# Nanobody edits against a DUF5666 domain-containing protein

Target, a DUF5666 domain-containing protein from Candidatus Kaiserbacteria: MREIHIANNGLMLLRGATVVSNSFGVIRVSMKWGFADFTWQIHTAPGTKFFTSKGEKETVEDIAAGDTVTVTGMLTGNGEEPTIVAEFVSEK

Starting nanobody, numbered sequentially along its chain: QVQLQESGGGLVQAGGSLRLSCAASGYTGILSVMGWYRQAPGKEREFVAAINSLGFTNYADSVKGRFTISRDNAKNTVYLQMNSLKPEDTAVYYCAANKSPNSDKVYWGQGTQVTVSS

Here is the predicted structure of the unmutated complex.
């Protein structure tokens, strides 16, 4: 199930995003927005939590290209690179 | 009802430039995504470029670096600046839009012809 939610304060939910790459903990995901896909950069912070599909804790290194994830975090940046500083990254 | 009207098509020599516009009417909100597809004779319609209401863009590989999509949210208008045009860019260009990021409903324009001569 695909879902995008954007709160007034910049809090984002991306449900059903596809991981494109994970280069040294900078995760890029592709997410359908209407008829087109857009790429988001997912940056981690010390408090970012990662979970398996069963809800068990894991780490940023466990996120691989091709995975389906849900990302929750704050939208940041100046609009040239759509970046989320993640609070949660959950595998499907 | 959302209605999309393209303009700016025409005949141009290879290496030239052209600017397409697409104005939306019949909707008072901000269209969540607007963009362009194209269809050449005997080919399937293909994605060209899209821009969402946050300003994020996506381009087909074949046009990346040559085409630039932009929008004016206040006017619900999307633009496609086409530079370094090639004969392979010859097609009818269709404007497309969705009302929300989660919607499957795509609105289409009637198309505008772009012809690039060698």
């Amino acid at each position: 199930m695909r879902e995008i939610h954007i709160a007034n304060n910049g809090l984002m939910l991306l449900r059903g995003a596809t991981v494109v790459s994970n280069s040294f903990g900078v995760i890029r995901v592709s997410m359908k927005w209407g008829f087109a896909d857009f790429t988001w950069q997912i940056h981690t912070a010390p408090g970012t939590k990662f979970f398996t599909s069963k809800g068990e804790k894991e780490t940023v290194e466990d996120i691989a290209a091709g995975d389906t994830v849900t990302v929750t975090g704050m939208l940041t940046g100046n609009g040239e690179e759509p970046t989320i500083v993640a609070e949660f990254v959950s595998e499907k | 009802q959302v209605q999309l009207q393209e303009s700016g098509g025409g005949l141009v020599q290879a290496g030239g430039s052209l600017r397409l516009s697409c104005a939306a009417s019949g909707y008072t909100g901000i269209l969540s995504v607007m963009g362009w597809y194209r269809q050449a004779p005997g080919k399937e319609r293909e994605f060209v470029a899209a821009i969402n209401s946050l300003g994020f863009t996506n381009y087909a590989d074949s046009v990346k670096g040559r085409f630039t999509i932009s929008r004016d949210n206040a006017k619900n208008t999307v633009y496609l600046q086409m530079n370094s045009l090639k004969p392979e860019d010859t097609a009818v260009y269709y404007c497309a839009a969705n009302k929300s990021p989660n919607s499957d409903k795509v609105y289409w324009g009637q198309g505008t012809q772009v012809t690039v001569s060698s």

All structures and binding outcomes here were computed, and none was measured.

## Round 1: Asn102→Arg, Ser103→Ile

These CDR3 edits were predicted to leave binding about unchanged. Asn102 had hydrogen-bonded to the backbone of target Ile4, and arginine bonded to that of target Arg2 instead, perhaps an even trade. Ser103 had only grazed the target, and isoleucine found no lasting contact. The starting design remained the running best.

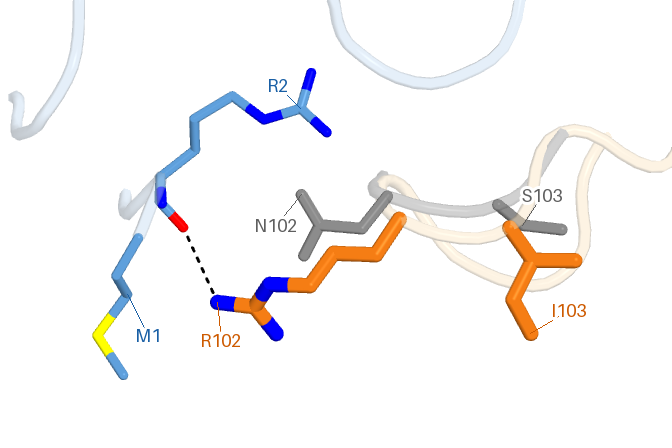
Asn102→Arg and Ser103→Ile near target Met1 and Arg2, with old side chains gray (overlaid on the new pose), new ones orange and target residues blue. Throughout, dashed lines are the polar contacts of just the one model drawn; the text follows the consensus of the predictions, so the two can differ.

## Round 2: Asn58→Thr

This CDR2 edit was predicted to improve binding and entered the running best. Both residues hydrogen-bonded to the backbone of target Asp37 and packed against target Phe38, so the contacts did not explain the gain. Threonine, being less flexible, may have held the same arrangement at lower cost.

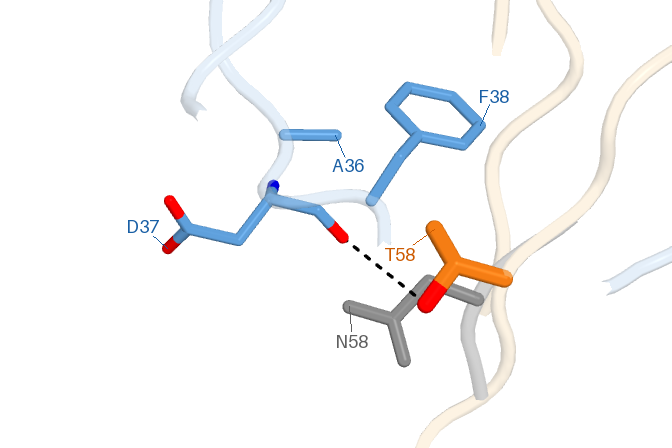
Asn58→Thr beside target Ala36, Asp37 and Phe38.

## Round 3: Ser32→Ala, Thr58→Asp

The pair was predicted to bind worse and was dropped. In CDR1, alanine kept a backbone hydrogen bond to target Trp33 but lost the one made by serine's hydroxyl. Asp58 still touched target Phe38 but no longer bonded to the backbone of target Asp37, whose negative charge may also have repelled it. Either edit could have been responsible.

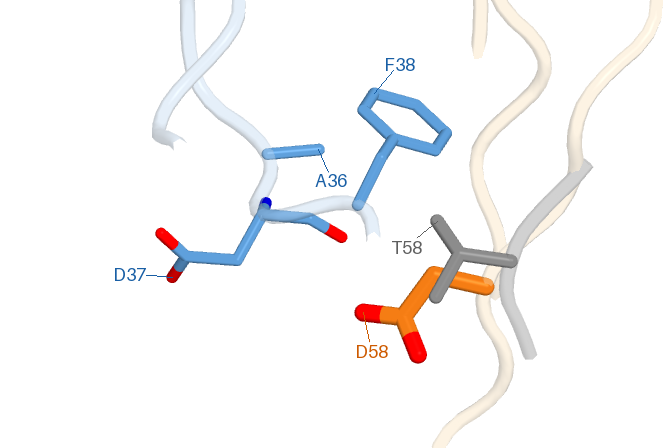
Thr58→Asp with target Ala36, Asp37 and Phe38.

## Round 4: Phe56→Trp, Thr58→Asp, Asn102→Phe

Together, these edits were predicted to impair binding greatly and were discarded. In CDR2, Trp56 reached target Met12 and Trp33 but left Asn78. Phe102 lay against the target's N-terminal residues and Met31. However, the hydrogen bonds from binder positions 58 and 102 to the target backbone both disappeared, and the added aromatic bulk apparently did not compensate.

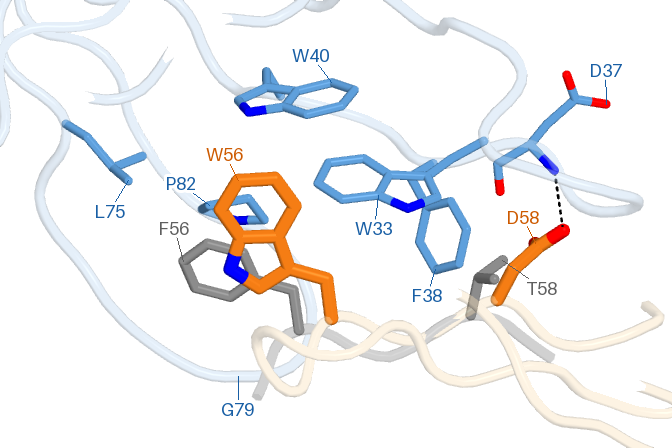
Phe56→Trp and Thr58→Asp among target Trp33, Asp37, Phe38, Trp40, Leu75 and Pro82.

## Round 5: Val33→Leu, Ser53→Tyr

This variant was predicted to bind better and became the running best. In CDR1, leucine kept valine's contacts with target Trp33, Phe35 and Phe38 and added Gly34. In CDR2, Tyr53 packed against target Trp33, which serine had only brushed. Fuller coverage of this aromatic patch plausibly helped, although the round did not separate the edits.

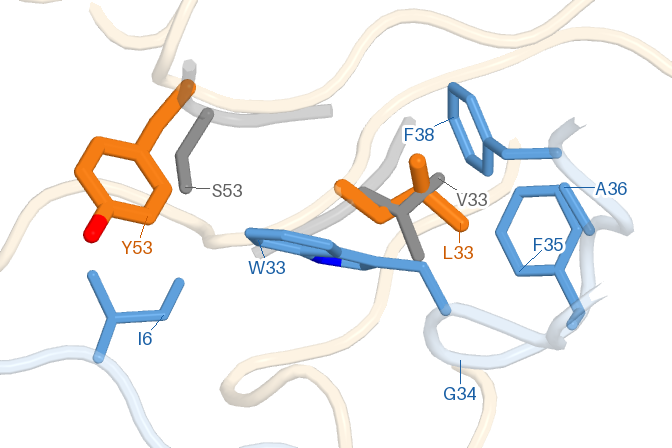
Val33→Leu and Ser53→Tyr with target Ile6, Trp33, Gly34, Phe35 and Phe38.

## Round 6: Ser32→Ile

This single CDR1 edit was predicted to impair binding severely and was not kept. Isoleucine packed against target Trp33 and bonded to it through the binder backbone, but serine's side-chain hydrogen bond was gone. Since alanine had also lost that bond, the position appeared to favor a small hydroxyl-bearing residue.

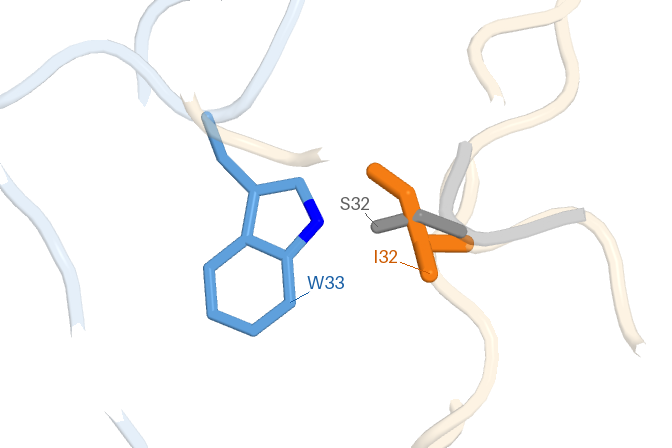
Ser32→Ile next to target Trp33.

## Round 7: Thr58→Ser, Tyr59→Arg

Predicted binding was essentially unchanged by these CDR2 edits, and the running best stood. Serine preserved threonine's contacts with target Asp37 and Phe38. Arg59 replaced tyrosine's packing against target Glu80 with a salt bridge. Charge pairs on exposed loops compete with water, which may explain the lack of a net gain.

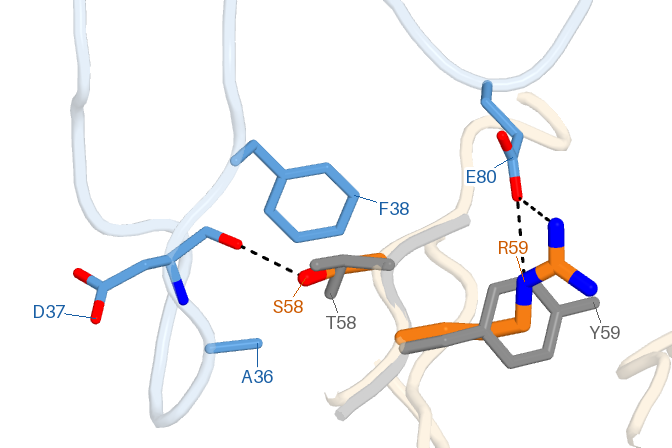
Thr58→Ser and Tyr59→Arg with target Asp37, Phe38 and Glu80.

## Round 8: Asn52→Tyr, Tyr53→Trp, Asn98→Ile

The triple variant was predicted to bind far worse and was rejected. It could not be placed reliably on the target, so its contacts were unknown. Previously, CDR2 residues Asn52 and Tyr53 had touched target Trp33, and Asn98 in CDR3 had hydrogen-bonded to the backbone of target Phe35. Larger rings may have crowded the site, and an isoleucine side chain cannot form that bond.

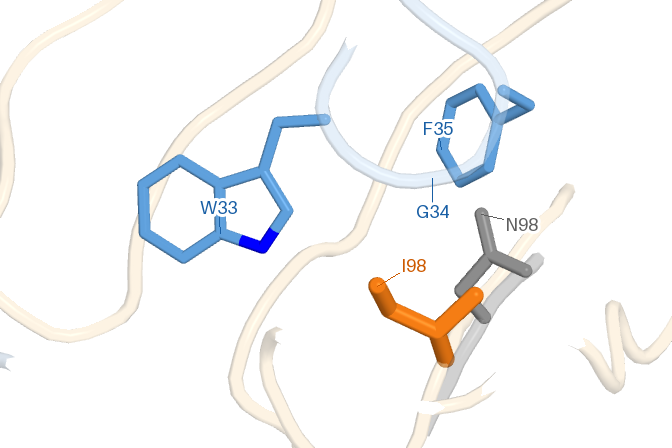
Asn98→Ile with target Trp33, Gly34 and Phe35.

## Round 9: Asn52→Ser, Phe56→Ser, Thr57→Ile

These CDR2 edits were predicted to improve binding and were all carried into the running best. Ser52 retained the contact with target Trp33. Ser56 gave up phenylalanine's broad contact with target Leu75 and the following loop, but stayed against Phe38 and hydrogen-bonded to Trp40.

Ile57 kept the backbone-to-backbone bond with target Gly79 and added packing against Gly79 and Glu80. Binder Gly55 also bonded to Gly79, and binder Leu54 reached target Ile6 and Leu75. Removing the ring may have let CDR2 settle closer, but no edit could be credited alone.

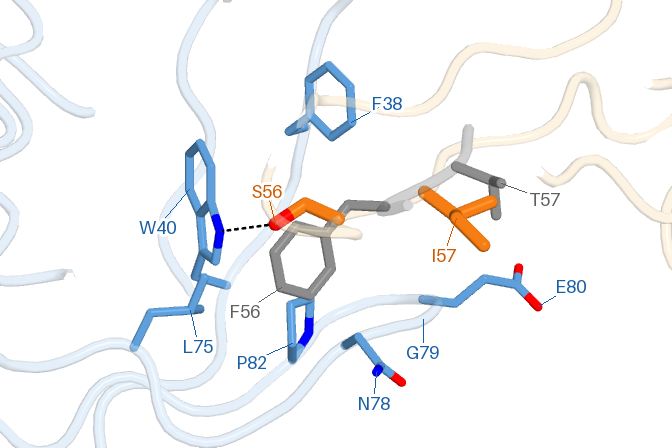
Phe56→Ser and Thr57→Ile with target Phe38, Trp40, Leu75, Gly79 and Glu80.

## Round 10: Tyr53→Gly, Leu54→Ile, Tyr59→Val

This CDR2 combination was predicted to bind much worse and was set aside. Glycine lost tyrosine's packing against target Ile6 and Trp33, and Val59 scarcely reached target Glu80. Binder Ser56 also lost its bond to target Trp40. These losses seemingly outweighed a new contact between Ile54 and target Trp33, and a salt bridge from binder Lys64 to Glu80.

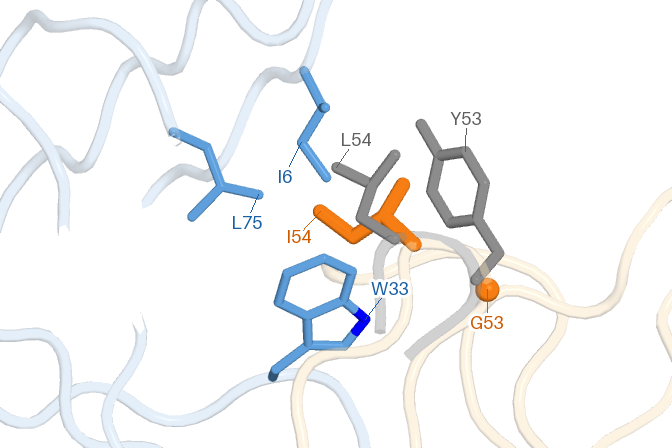
Leu54→Ile and Tyr53→Gly near target Ile6, Trp33 and Leu75.

## Round 11: Tyr59→Asn

This CDR2 edit was predicted to bind about as well as the running best, which was retained. Asparagine hydrogen-bonded to target Glu80, where tyrosine had packed against it. As with arginine earlier, a polar contact appeared able to stand in for the ring.

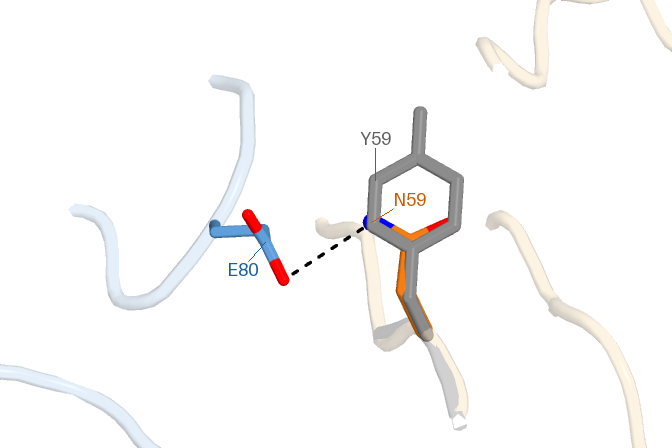
Tyr59→Asn beside target Glu80.

## Round 12: Tyr53→Asn, Asn98→Leu, Asn102→Asp

These edits were predicted to impair binding sharply and were not adopted. In CDR2, Asn53 lost target Ile6 and hardly met Trp33. In CDR3, Leu98 touched only target Gly34, losing both packing and a hydrogen bond at Phe35, while Asp102 lost the bond to target Ile4. With several anchors gone at once, the cost could not be apportioned.

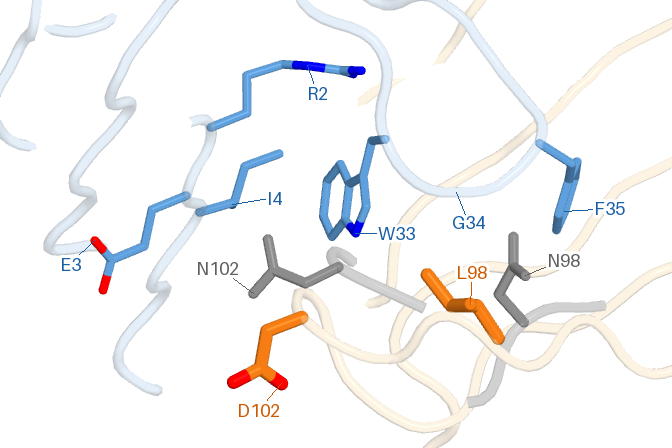
Asn98→Leu and Asn102→Asp with target Ile4, Trp33, Gly34 and Phe35.

## Round 13: Ile57→Gln

Glutamine at this CDR2 position was predicted to bind worse, so isoleucine stayed. The backbone bond to target Gly79 survived, but packing against target Glu80 vanished, as did the bond between binder Ser56 and target Trp40. A branched, nonpolar side chain may have braced this stretch better than a flexible polar one.

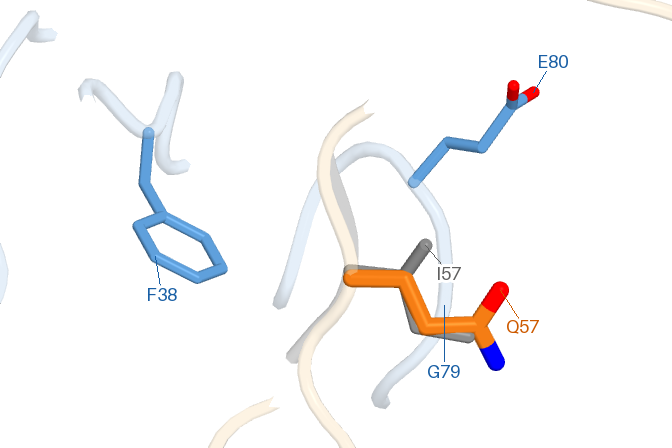
Ile57→Gln with target Phe38, Gly79 and Glu80.

## Round 14: Leu33→Ile, Ser56→Gly, Ala96→Ile

This set was predicted to impair binding greatly and was dropped. In CDR1, Ile33 kept the three aromatic contacts but lost target Gly34. In CDR2, Gly56 could not bond to target Trp40 and only skimmed Phe38. In CDR3, Ile96 touched target Phe35 as alanine had. The missing hydroxyl and crowding around Phe35 were both plausible causes.

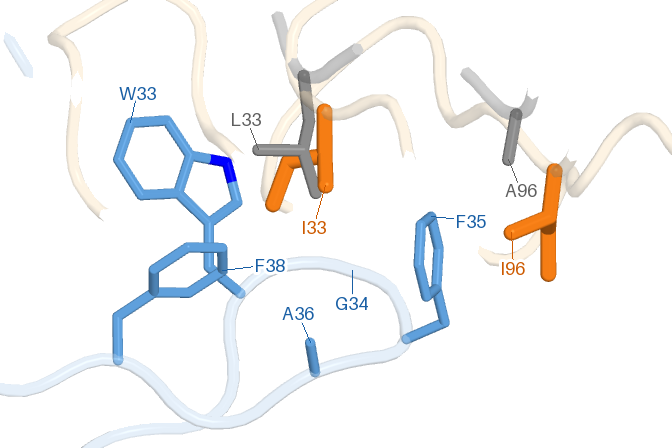
Leu33→Ile and Ala96→Ile around target Trp33, Gly34, Phe35 and Phe38.

## Round 15: Leu33→Asn

This CDR1 edit was predicted to impair binding and was rejected. Asparagine still touched the three target aromatics and gained a hydrogen bond to the backbone of target Trp33. However, binder Ser32 and Ser56 lost their bonds to target Trp33 and Trp40, respectively. An amide probably suited this hydrophobic patch poorly.

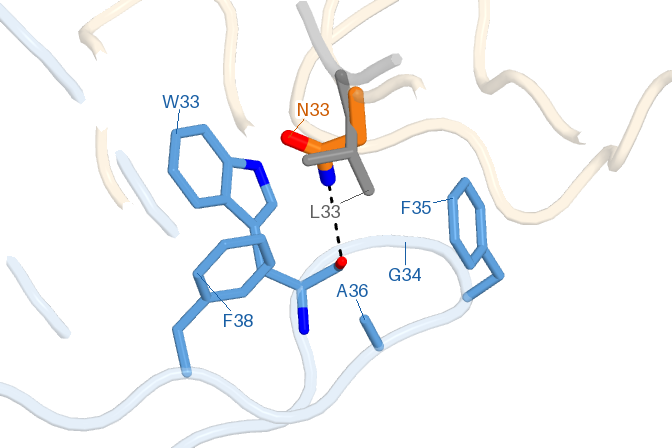
Leu33→Asn among target Trp33, Phe35 and Phe38.

## Round 16: Leu33→Val

Restoring the original CDR1 valine was predicted to leave binding much the same, and leucine stayed in the running best. Valine lost target Gly34 but kept Trp33, Phe35 and Phe38. The Gly34 contact therefore seemed dispensable, which hinted that Tyr53 had supplied the gain in round 5, although CDR2 had since changed.

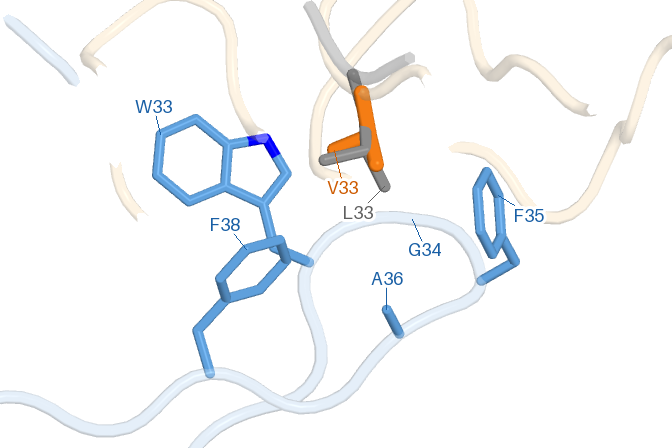
Leu33→Val with target Trp33, Gly34, Phe35 and Phe38.

## Round 17: Ser52→Glu, Val106→Ile

The pair was predicted to bind far worse and was discarded. In CDR2, Glu52 touched target Phe38 as well as Trp33, while in CDR3, Ile106 kept valine's contact with target Phe35. Binder Tyr53 left Trp33 and bonded to the backbone of target Ile6, and binder Ala50 lost Phe35. Placing a charge among aromatic rings was a likely cost, though it was not tested alone.

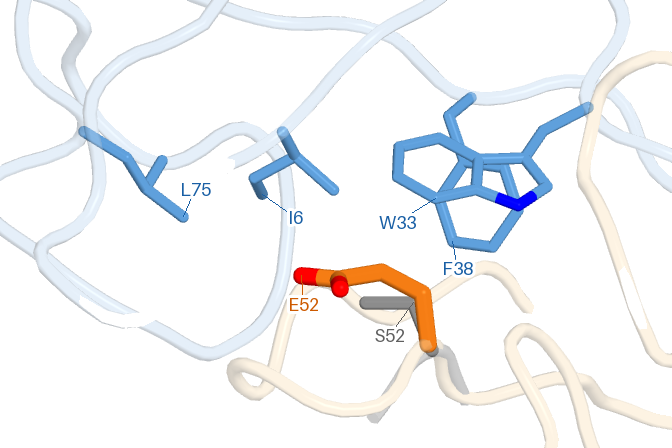
Ser52→Glu near target Ile6, Trp33, Phe38 and Leu75.

## Round 18: Leu33→Phe, Tyr53→Ser, Tyr59→His

Combined, these edits were predicted to impair binding severely, leaving the running best in place. In CDR1, Phe33 lost target Phe38. In CDR2, Ser53 made no persistent contact, while His59 hydrogen-bonded to target Glu80. Binder Asn98 lost its hold on target Gly34 and Phe35, perhaps because the larger ring at binder position 33 displaced that loop.

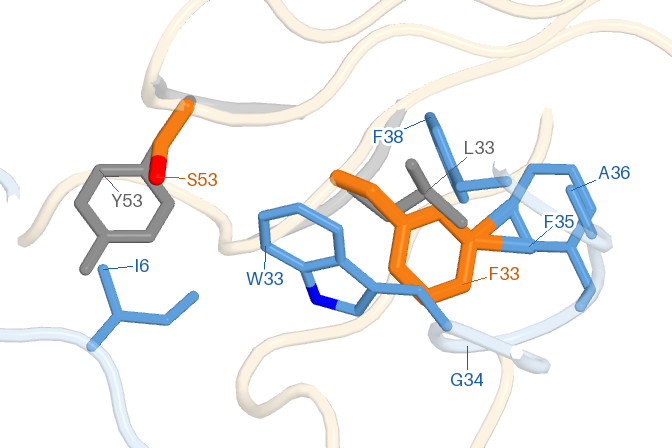
Leu33→Phe and Tyr53→Ser with target Ile6, Trp33, Gly34, Phe35 and Phe38.

## Round 19: Ser52→Asp, Tyr59→Val, Pro101→Ile

This variant was predicted to bind much worse and was not kept. No dependable binding pose emerged, so the cause was uncertain. In CDR2, Ser52 had touched target Trp33, and Tyr59 target Glu80. In CDR3, Pro101 had packed against target Ile4 and Trp33 and made a backbone bond to Gly34. Losing proline's rigidity or adding a charge near Trp33 could each have contributed.

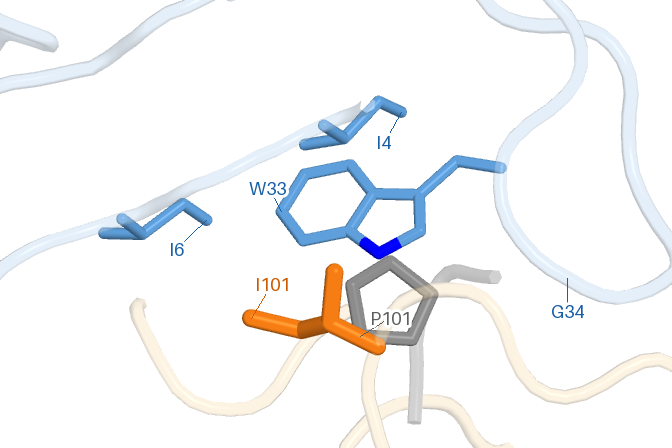
Pro101→Ile with target Ile4, Ile6, Trp33 and Gly34.

## Final design

The best design came from round 9 and carried Val33→Leu, Asn52→Ser, Ser53→Tyr, Phe56→Ser, Thr57→Ile and Asn58→Thr. It was predicted to bind far better than the starting nanobody, with a confidently modelled interface.

Final sequence: QVQLQESGGGLVQAGGSLRLSCAASGYTGILSLMGWYRQAPGKEREFVAAISYLGSITYADSVKGRFTISRDNAKNTVYLQMNSLKPEDTAVYYCAANKSPNSDKVYWGQGTQVTVSS

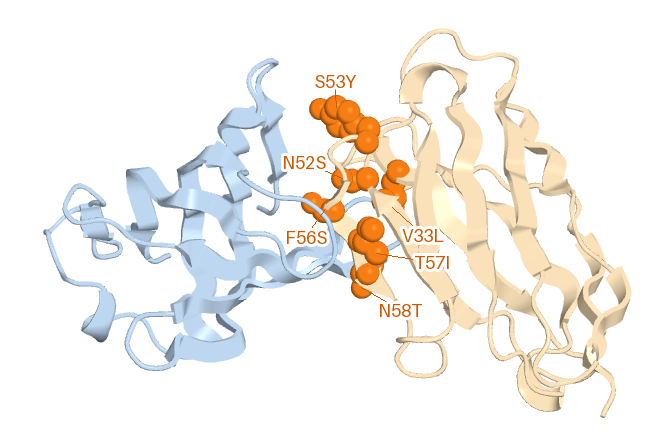
The whole final complex, with the target pale blue, the binder pale orange and side chains that differ from the start as orange spheres.

## What the predictions favor

The modelled interface centered on target Trp33, Phe35 and Phe38. Against this patch, the predictions favored leucine or valine at binder position 33, tyrosine at 53 and a small, neutral residue at 52. Binder Tyr37, Phe47, Ala50, Ala96 and Val106 surrounded Phe35, and binder Pro101 rested on target Ile4 and Trp33.

Small polar binder residues supplied the hydrogen bonds: Ser32 to target Trp33, Ser56 to Trp40, and threonine or serine at 58 to the Asp37 backbone. Binder Asn98 and Asn102 bonded to the backbones of target Phe35 and Ile4. Against the target's Gly79–Glu80 loop, isoleucine was favored at binder position 57, while 59 tolerated tyrosine, asparagine or arginine.

The clearest binder edits to avoid, each tested alone, were isoleucine at 32, asparagine at 33 and glutamine at 57. Evidence from combined edits also argued, less firmly, against acidic residues at 52 or 58, shrinking Tyr53, replacing Asn98 with a nonpolar residue and adding bulk around the target's aromatic patch.